Building a nanobody against the DjlA N-terminal domain, one trial at a time

The target is the co-chaperone DjlA N-terminal domain-containing protein from Erysipelotrichaceae, possibly one domain of it: MDDQEKRAYAEAILYAANRETGVSSSEFDYFEDFCRKQQMSGEEMREISAEITEGSRTLSEILCSIQNPESQRRLLYDLACMCDTDAGISETELQFLNEVSQMLKIDERTSKEIIRIAQALTMLERQRDRLISGEE

The starting nanobody, with residues numbered in order along the chain: EVQLVESGGGVVQPGGSLRLSCVASRITDSDYWMAWYRQTPGNQRDWLATIFSDGFTFYADSVKGRFTVSRDNAKNTVYLQMNSLRPEDTALYYCRDYDDTYWGQGTLVTVSS

Modelled complex:
């Protein structure tokens, strides 16, 4: 991923996290983890945080900078994982994911499969964690 | 290599307020941000708020409007003002910068009637 695409990817993550009632702890952890793995600076994180909270870039402008098809599909997967809680993906979250998919021009069949796979993997991870901790 | 020391915890009734302090052993460059976290037993640490070197702030939805983070660069100190405290805010509170892999001992906040 080049520098422009990395930044747009991080912007998309935080945009998705901030779109309703604000950013949860787990959503911020996802954003921070991505930024650390991409070796982004604290200044870059500050700039992205300000852009998203001020609403200075639209979702369309952000996604337009993500042109690599692999990055586009991975972004949809990552956003689906962020949306998928113990209660599942809500109707409003699913509408958002479909909007992202359409803007990224991912065909409907592929989008549904990506979202389904994200749900299955997060469910299995939760089952694994419950078994290891001894919870039912 | 920055060491952060938390203080200001205590026991307070629901609806009360506390101000926590985080003192850095040394100041590093303007790219650094500092963040507050809290942890209850058996759970992962939860991010609460971040303050950047220029004073820009960012809050978790669970505390937005009740908690305020601020900094005093002359004193190498970051503060967490906690208002309208609830029993669920009972936790061990930590501060940390972006590059720090070290967690201090934290400062305990207990909210009980």
């Amino acid at each position: 991923m080049d520098d422009q695409e990395k930044r747009a990817y991080a912007e998309a993550i935080l945009y998705a996290a901030n779109r309703e009632t604000g950013v949860s702890s787990s959503e911020f952890d996802y954003f921070e983890d991505f930024c650390r793995k991409q070796q982004m600076s604290g200044e870059e994180m500050r700039e992205i945080s300000a852009e998203i909270t001020e609403g200075s870039r639209t979702l369309s402008e952000i996604l337009c900078s993500i042109q690599n098809p692999e990055s586009q599909r991975r972004l949809l997967y990552d956003l689906a994982c962020m949306c998928d809680t113990d209660a599942g993906i809500s109707e409003t979250e699913l509408q958002f994911l479909n909007e992202v998919s359409q803007m990224l021009k991912i065909d409907e069949r592929t989008s549904k499969e990506i979202i389904r796979i994200a749900q299955a993997l997060t469910m299995l991870e939760r089952q694994r964690d419950r078994l290891i901790s001894g919870e039912e | 290599e920055v060491q952060l020391v938390e203080s200001g915890g205590g026991v307070v009734q629901p609806g009360g307020s506390l101000r926590l302090s985080c003192v850095a052993s040394r100041i590093t460059d303007s790219d650094y941000w500092m963040a507050w976290y809290r942890q209850t037993p058996g759970n992962q640490r939860d991010w609460l708020a971040t303050i950047f070197s220029d004073g820009f702030t960012f809050y978790a939805d669970s505390v937005k409007g009740r908690f305020t983070v601020s900094r005093d660069n002359a004193k190498n100190t970051v503060y967490l003002q906690m208002n309208s405290l609830r029993p669920e805010d009972t936790a061990l509170y930590y501060c940390r910068d972006y590059d720090d892999t070290y967690w201090g001992q934290g400062t305990l906040v207990t909210v009980s009637s």

Every complex here was modelled, and every ranking comes from a computer model's own estimate of the interface, not from a laboratory measurement.

Trial 1 made the mutation W33T in CDR1, the first binding loop. It ranked higher than the starting design and became the baseline. Trp33 had packed against the target's Glu32 and Met45, whereas Thr33 only grazed Gly42. Elsewhere, the binder's Phe58 gained packing on Ser49 and its Tyr98 gained packing on Glu32. A plausible reason is that the bulky Trp had crowded its neighbors, and the smaller Thr let them settle closer.

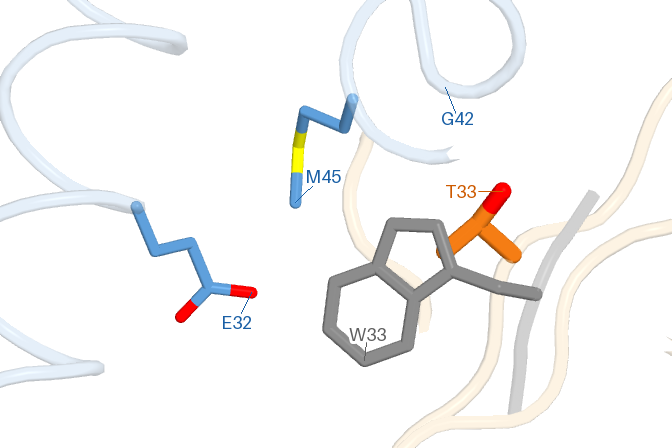
Close-up of W33T, with the old side chain in gray, the new one in orange and the target's Glu32, Gly42 and Met45 in blue. In every panel, a dashed line is a polar contact in that particular model; some don't hold up in repeat predictions, and the text doesn't count them.

Trial 2 combined D31S + F52Y + D54N + Y98R, spread over all three CDRs. It ranked far lower, so the baseline stayed. In the baseline, Asp31 sat near the target's Glu43, a like charge; Phe52 packed on Met45 and Arg46; and Asp54 formed a salt bridge with Arg46. Tyr98, in CDR3, packed on Glu32, Cys35, Arg36, Gly42 and Met45, while its side chain hydrogen-bonded to the backbone of Cys35, Arg36 and Met40 and its own backbone bonded to Arg36. The variant had no reliable predicted placement, so its contacts cannot be read. Charge may have contributed: D54N removed a partner for Arg46, and Y98R brought a positive charge toward Arg36.

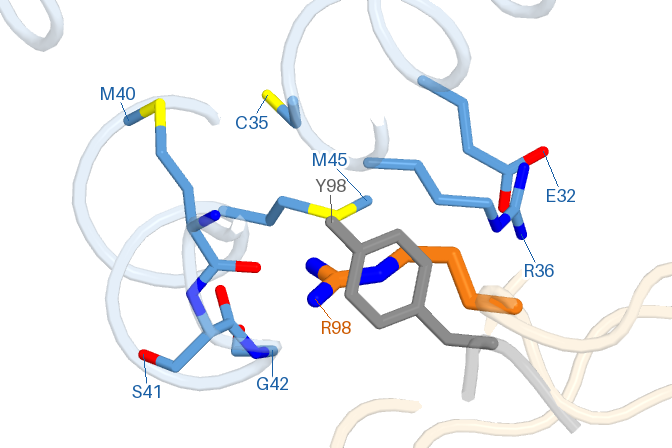
Close-up of Y98R, laid onto the earlier design's pose, with the target's Glu32, Arg36, Met40 and Met45 among the residues drawn.

Trial 3 combined T33A + F52L + F56L + Y98L. This also ranked far lower, and the baseline was kept. Thr33 had made little contact, but Phe52 covered Met45 and Arg46, Phe56 in CDR2 packed on Arg46, Ser49 and Ala50, and Tyr98 held its broad patch around Arg36. The model again found no dependable pose. Leu is greasy but not aromatic, so the loss of three rings at once is a likely factor, though the trial cannot say which mattered most.

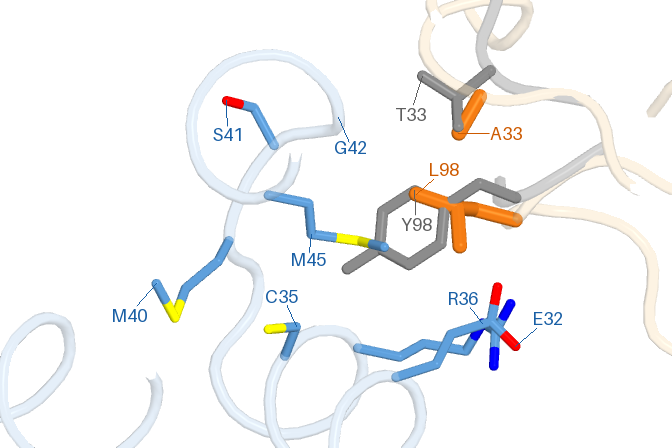
Close-up of Y98L and T33A, laid onto the earlier design's pose, with the target's Glu32, Arg36, Gly42 and Met45 among the residues drawn.

In trial 4, F52A + F58V + Y98Q changed two CDR2 positions and one in CDR3. The result ranked far lower and was not carried forward. Phe52 had packed on Met45 and Arg46, and Phe58 on the target's Leu14, Val23, Phe28 and Ser49, with Tyr98 anchored near Arg36. No trustworthy placement came out for the variant. All three replacements lack a ring, and the combined loss of aromatic surface probably hurt.

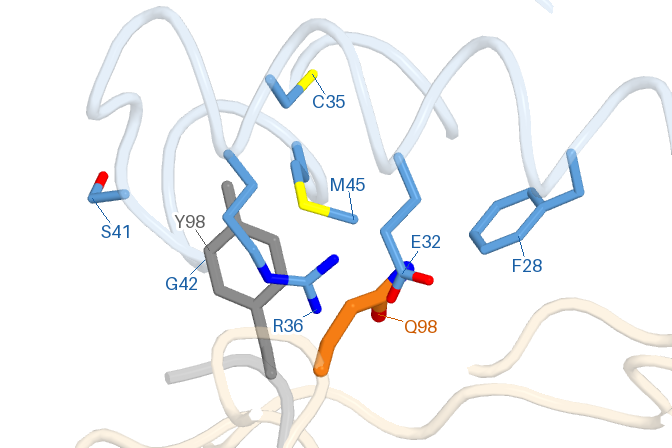
Close-up of Y98Q, laid onto the earlier design's pose, with the target's Phe28, Glu32, Arg36 and Met45 among the residues drawn.

Trial 5 tested Y98W alone. It ranked level with the baseline, which stayed in place. Trp98 still packed on Glu32, Cys35, Arg36 and Met45, kept its backbone hydrogen bond to Arg36, and used its side chain to bond to the backbone of Met40. It gave up packing on Gly42 and the side-chain bonds to the backbone of Cys35 and Arg36, while the binder's Asp61 gained packing on Val23. Trp is also a large aromatic that can hydrogen-bond, which may be why the swap was tolerated.

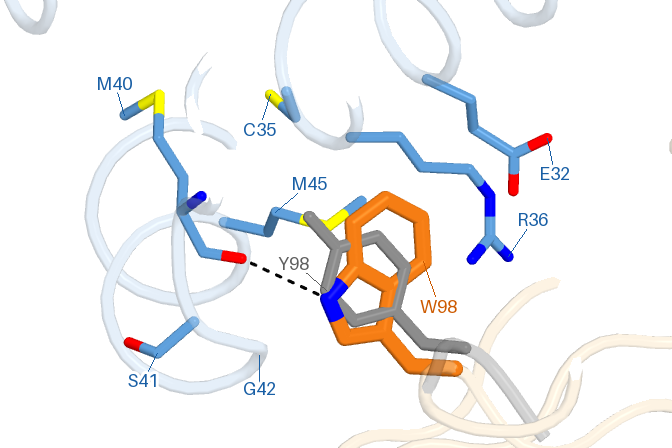
Close-up of Y98W, with the target's Glu32, Arg36, Met40 and Met45 among the residues drawn.

Trial 6 made the single mutation F52S in CDR2. It ranked far lower, and the baseline held. Phe52 had packed on both Met45 and Arg46; Ser52 reached only Arg46. Tyr98 also lost its side-chain hydrogen bond to the backbone of Cys35. Ser is small and polar, so it probably could not cover the greasy Met45 as Phe did. Here, one position accounts for the whole drop.

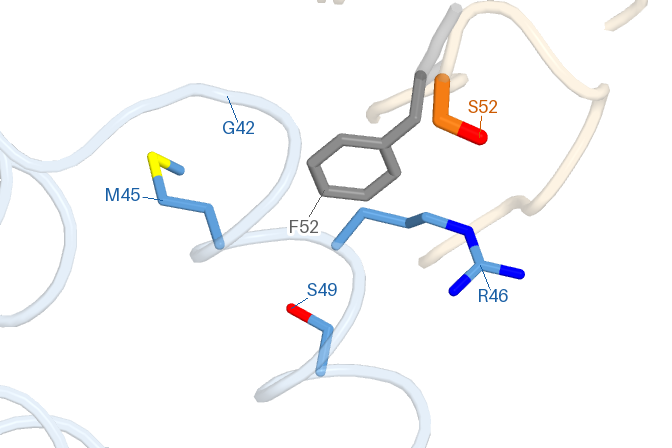
Close-up of F52S, with the target's Gly42, Met45, Arg46 and Ser49 drawn.

Trial 7 made T50I, at the start of CDR2. The ranking was essentially unchanged, so the baseline stayed. Thr50 had only brushed the target's Phe28, while Ile50 packed on it properly. In exchange, the binder's Trp47 lost packing on Ser25 and Phe58 lost packing on Ser49. The greasy gain was perhaps offset by these losses.

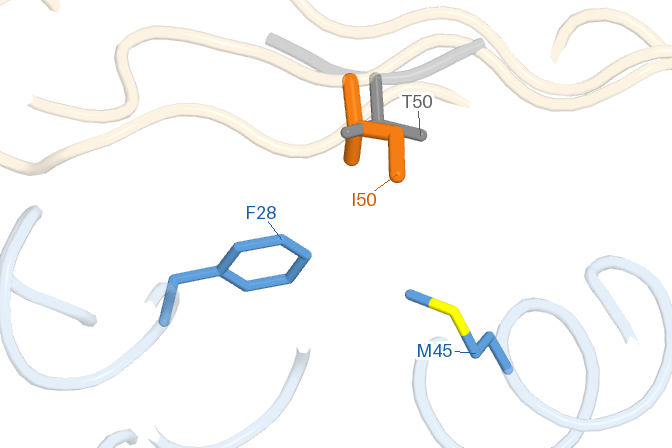
Close-up of T50I, with the target's Phe28 and Met45 drawn.

Trial 8 brought together F52M + F58N + R96H + Y98S. It ranked far lower and was set aside. The baseline's Phe52 and Phe58 covered greasy parts of the target, Tyr98 packed and hydrogen-bonded around Arg36, and Arg96 lay near that same Arg36, a like charge. Any relief from R96H was not visible, because the variant's pose was too uncertain to interpret. The small Ser98 and polar Asn58 likely offered too little greasy surface.

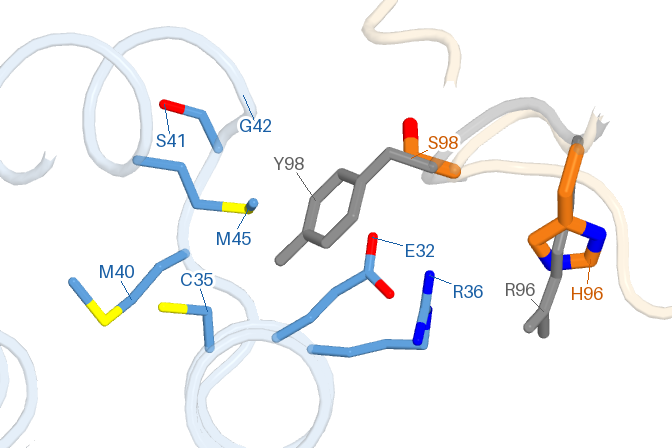
Close-up of Y98S and R96H, laid onto the earlier design's pose, with the target's Glu32, Arg36, Met40 and Met45 among the residues drawn.

Trial 9 joined F56L + R96W + Y98F. It ranked far lower, leaving the baseline as it was. This time the contacts could be read. Leu56 kept Ser49 and Ala50 but lost Arg46, and Trp96 made only light contact with Glu32. Phe98 still packed broadly, adding Ser41, yet every hydrogen bond made by Tyr98 was gone. The binder's Thr50 gained packing on Phe28. Phe has no hydroxyl, so the lost side-chain bonds may be part of the cause, but the three mutations were not separated.

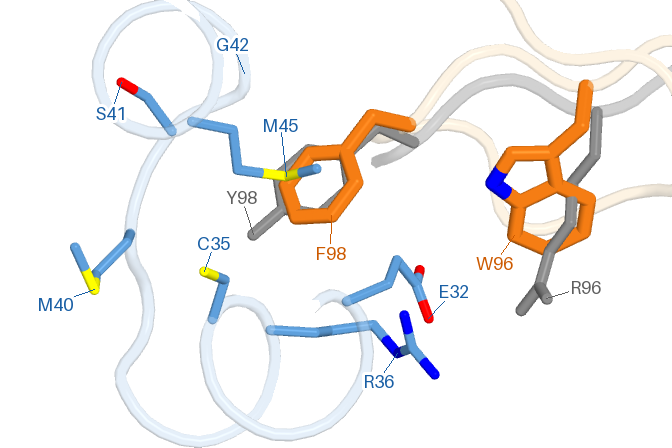
Close-up of Y98F and R96W, with the target's Glu32, Arg36, Met40 and Met45 among the residues drawn.

Trial 10 combined S30D + Y98W + D100T + T101D. It ranked higher and became the new baseline. Trp98 made the same contacts as in trial 5, where it had changed nothing by itself. Asp101, in CDR3, now packed on Arg36 and formed a salt bridge with it, where Thr101 had made no steady contact. Arg96 gained a salt bridge with Glu32. Positions 30 and 100 touched nothing steadily before or after. The new pairing of opposite charges is the likeliest source of the gain, though T101D was never tested alone.

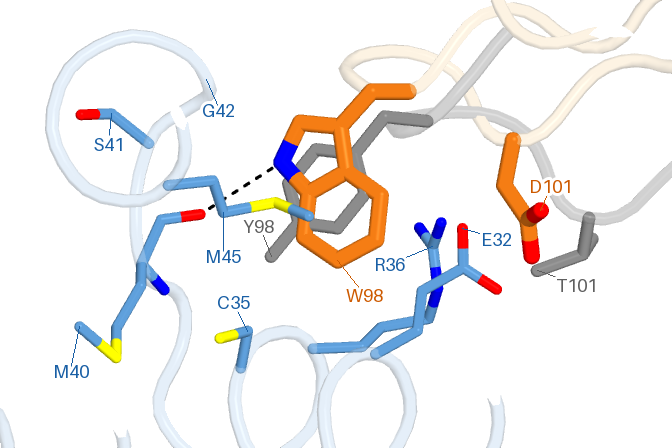
Close-up of Y98W and T101D, with the target's Glu32, Arg36, Met40 and Met45 among the residues drawn.

Trial 11 made F56V alone. It ranked far lower, and the baseline remained. Phe56 had packed on Arg46, Ser49 and Ala50; Val56 had no steady contact with the target, and Trp47 lost its packing on Ser25. The shorter, ringless side chain was probably unable to reach across this surface.

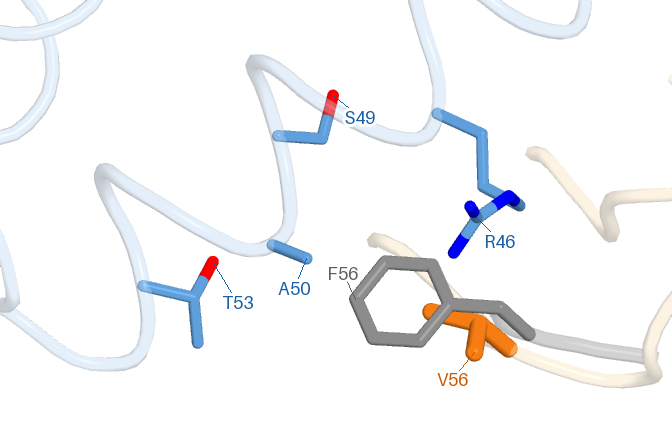
Close-up of F56V, with the target's Arg46, Ser49, Ala50 and Thr53 drawn.

Trial 12 combined S53G + F56Y + F58L, all in CDR2. It ranked higher and became the baseline. Tyr56 kept the packing of Phe56 on Arg46, Ser49 and Ala50 and added a hydrogen bond to Thr53. Leu58 packed on Phe28 and Ser49 but gave up Leu14 and Val23. Position 53 had no steady contact either way. The contacts do not settle which mutation was responsible.

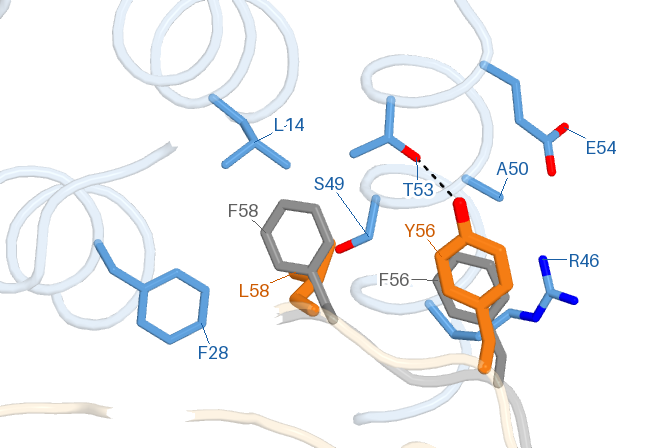
Close-up of F56Y and F58L, with the target's Phe28, Arg46, Ser49 and Thr53 among the residues drawn.

Trial 13 made Y56F, reversing one of those changes. It ranked about the same, so the baseline stood. Phe56 kept all the packing and lost only the hydrogen bond to Thr53. The ring therefore seems to matter more here than the hydroxyl, and F56Y alone probably does not explain the previous gain.

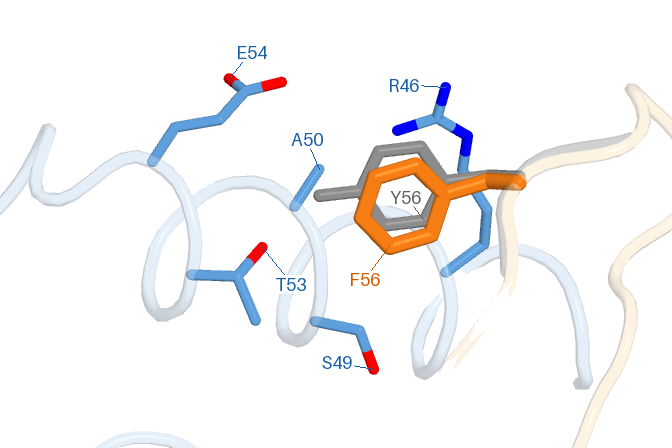
Close-up of Y56F, with the target's Arg46, Ser49, Ala50 and Thr53 among the residues drawn.

Trial 14 combined F52D + Y56S + D101N. It ranked far lower and was dropped. Phe52 by now packed on Ser49 as well as Met45 and Arg46, Tyr56 covered the neighboring surface, and Asp101 paired with Arg36. The variant gave no firm pose. Losing two aromatic rings side by side likely weakened the predicted interface, even though Asp52 would bring a negative charge near Arg46.

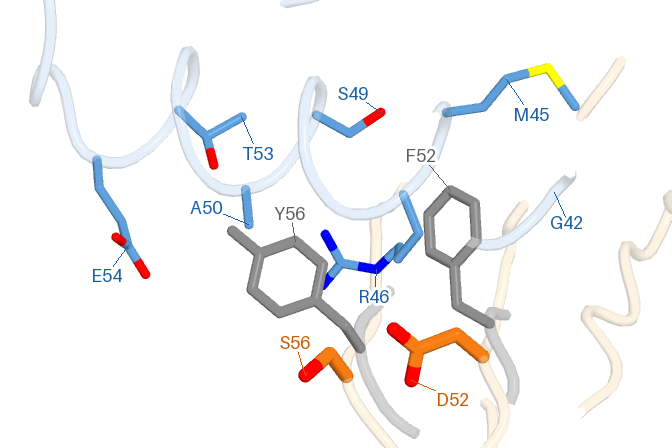
Close-up of Y56S and F52D, with the target's Met45, Arg46, Ser49 and Thr53 among the residues drawn.

Trial 15 combined D54E + W98F + D101N. It ranked lower, though not drastically so, and the baseline was kept. Glu54 held the salt bridge with Arg46 but also came near Glu43, a like charge. Phe98 kept its backbone bond to Arg36 and gained packing on Ser41 and Gly42, but lost the side-chain bond to the backbone of Met40. Asn101 still packed on Arg36 without the salt bridge. Small gains by Tyr59 and Asp61 did not make up the difference. Neutral Asn cannot pair with Arg36 as Asp does, which may explain part of the drop.

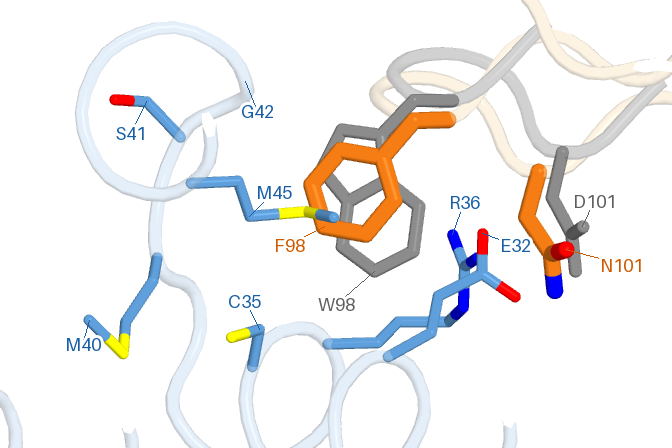
Close-up of W98F and D101N, with the target's Glu32, Arg36, Met40 and Met45 among the residues drawn.

Trial 16 combined F52E + D54G + L58S + W98F. It ranked far lower, and the baseline was unchanged. Phe52 and Leu58 had supplied greasy packing, Asp54 the salt bridge with Arg46, and Trp98 the contacts around Arg36. With all four altered, the model could not place the binder with confidence. Losing greasy surface at 52 and 58 together probably counted heavily.

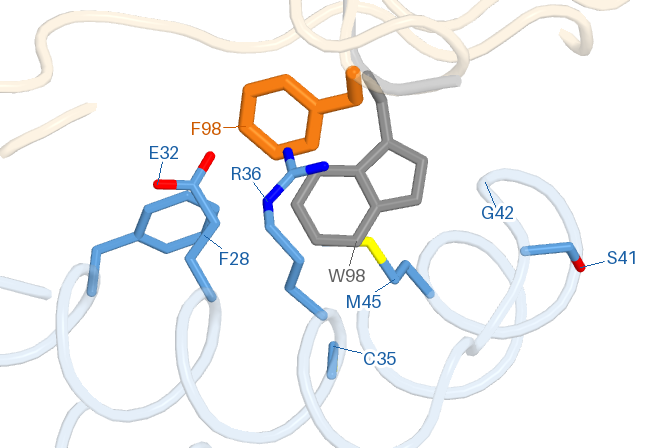
Close-up of W98F, laid onto the earlier design's pose, with the target's Phe28, Glu32, Arg36 and Met45 among the residues drawn.

The best design overall was the one from trial 12, which ranked far higher than the start: EVQLVESGGGVVQPGGSLRLSCVASRITDDDYTMAWYRQTPGNQRDWLATIFGDGYTLYADSVKGRFTVSRDNAKNTVYLQMNSLRPEDTALYYCRDWDTDYWGQGTLVTVSS

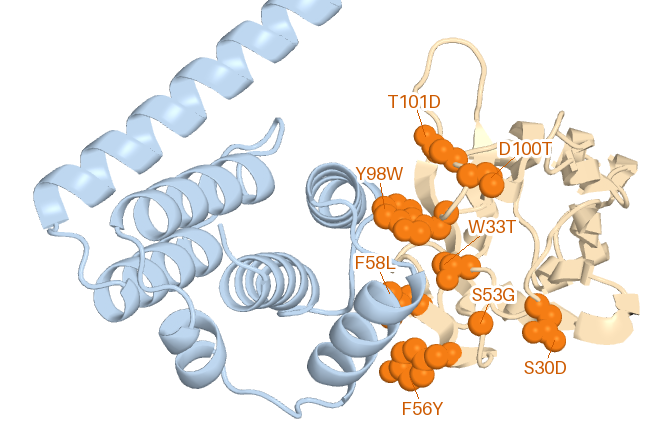
The whole final complex, with the target in pale blue, the binder in pale orange and the side chains that differ from the start as orange spheres.

What the predictions favor is a set of aromatic and greasy contacts framed by paired charges. Position 52 wants Phe over Met45 and Arg46: Ser alone ranked far lower, and every other replacement appeared only in combinations that also fell. Position 56 wants an aromatic ring, with Tyr and Phe equivalent and Val a poor substitute. Position 98 wants a large aromatic that can also hydrogen-bond; Tyr and Trp ranked alike, while Phe appeared only in combinations that ranked lower. Position 58 accepts Phe or Leu against Phe28, whereas Val, Asn and Ser appeared only in failing combinations. At position 33, small Thr was preferred to Trp.

For charge, the predictions favor Asp54 facing Arg46 and, less certainly, Asp101 facing Arg36, with Arg96 near Glu32. The framework residues Trp47 and Asp61, never mutated, add contacts around Ser25 and Val23. Position 50 tolerates Thr or Ile. The things to avoid are small or polar side chains over Met45, loss of the ring at 56, and, more tentatively, removing the negative charges that face the target's arginines.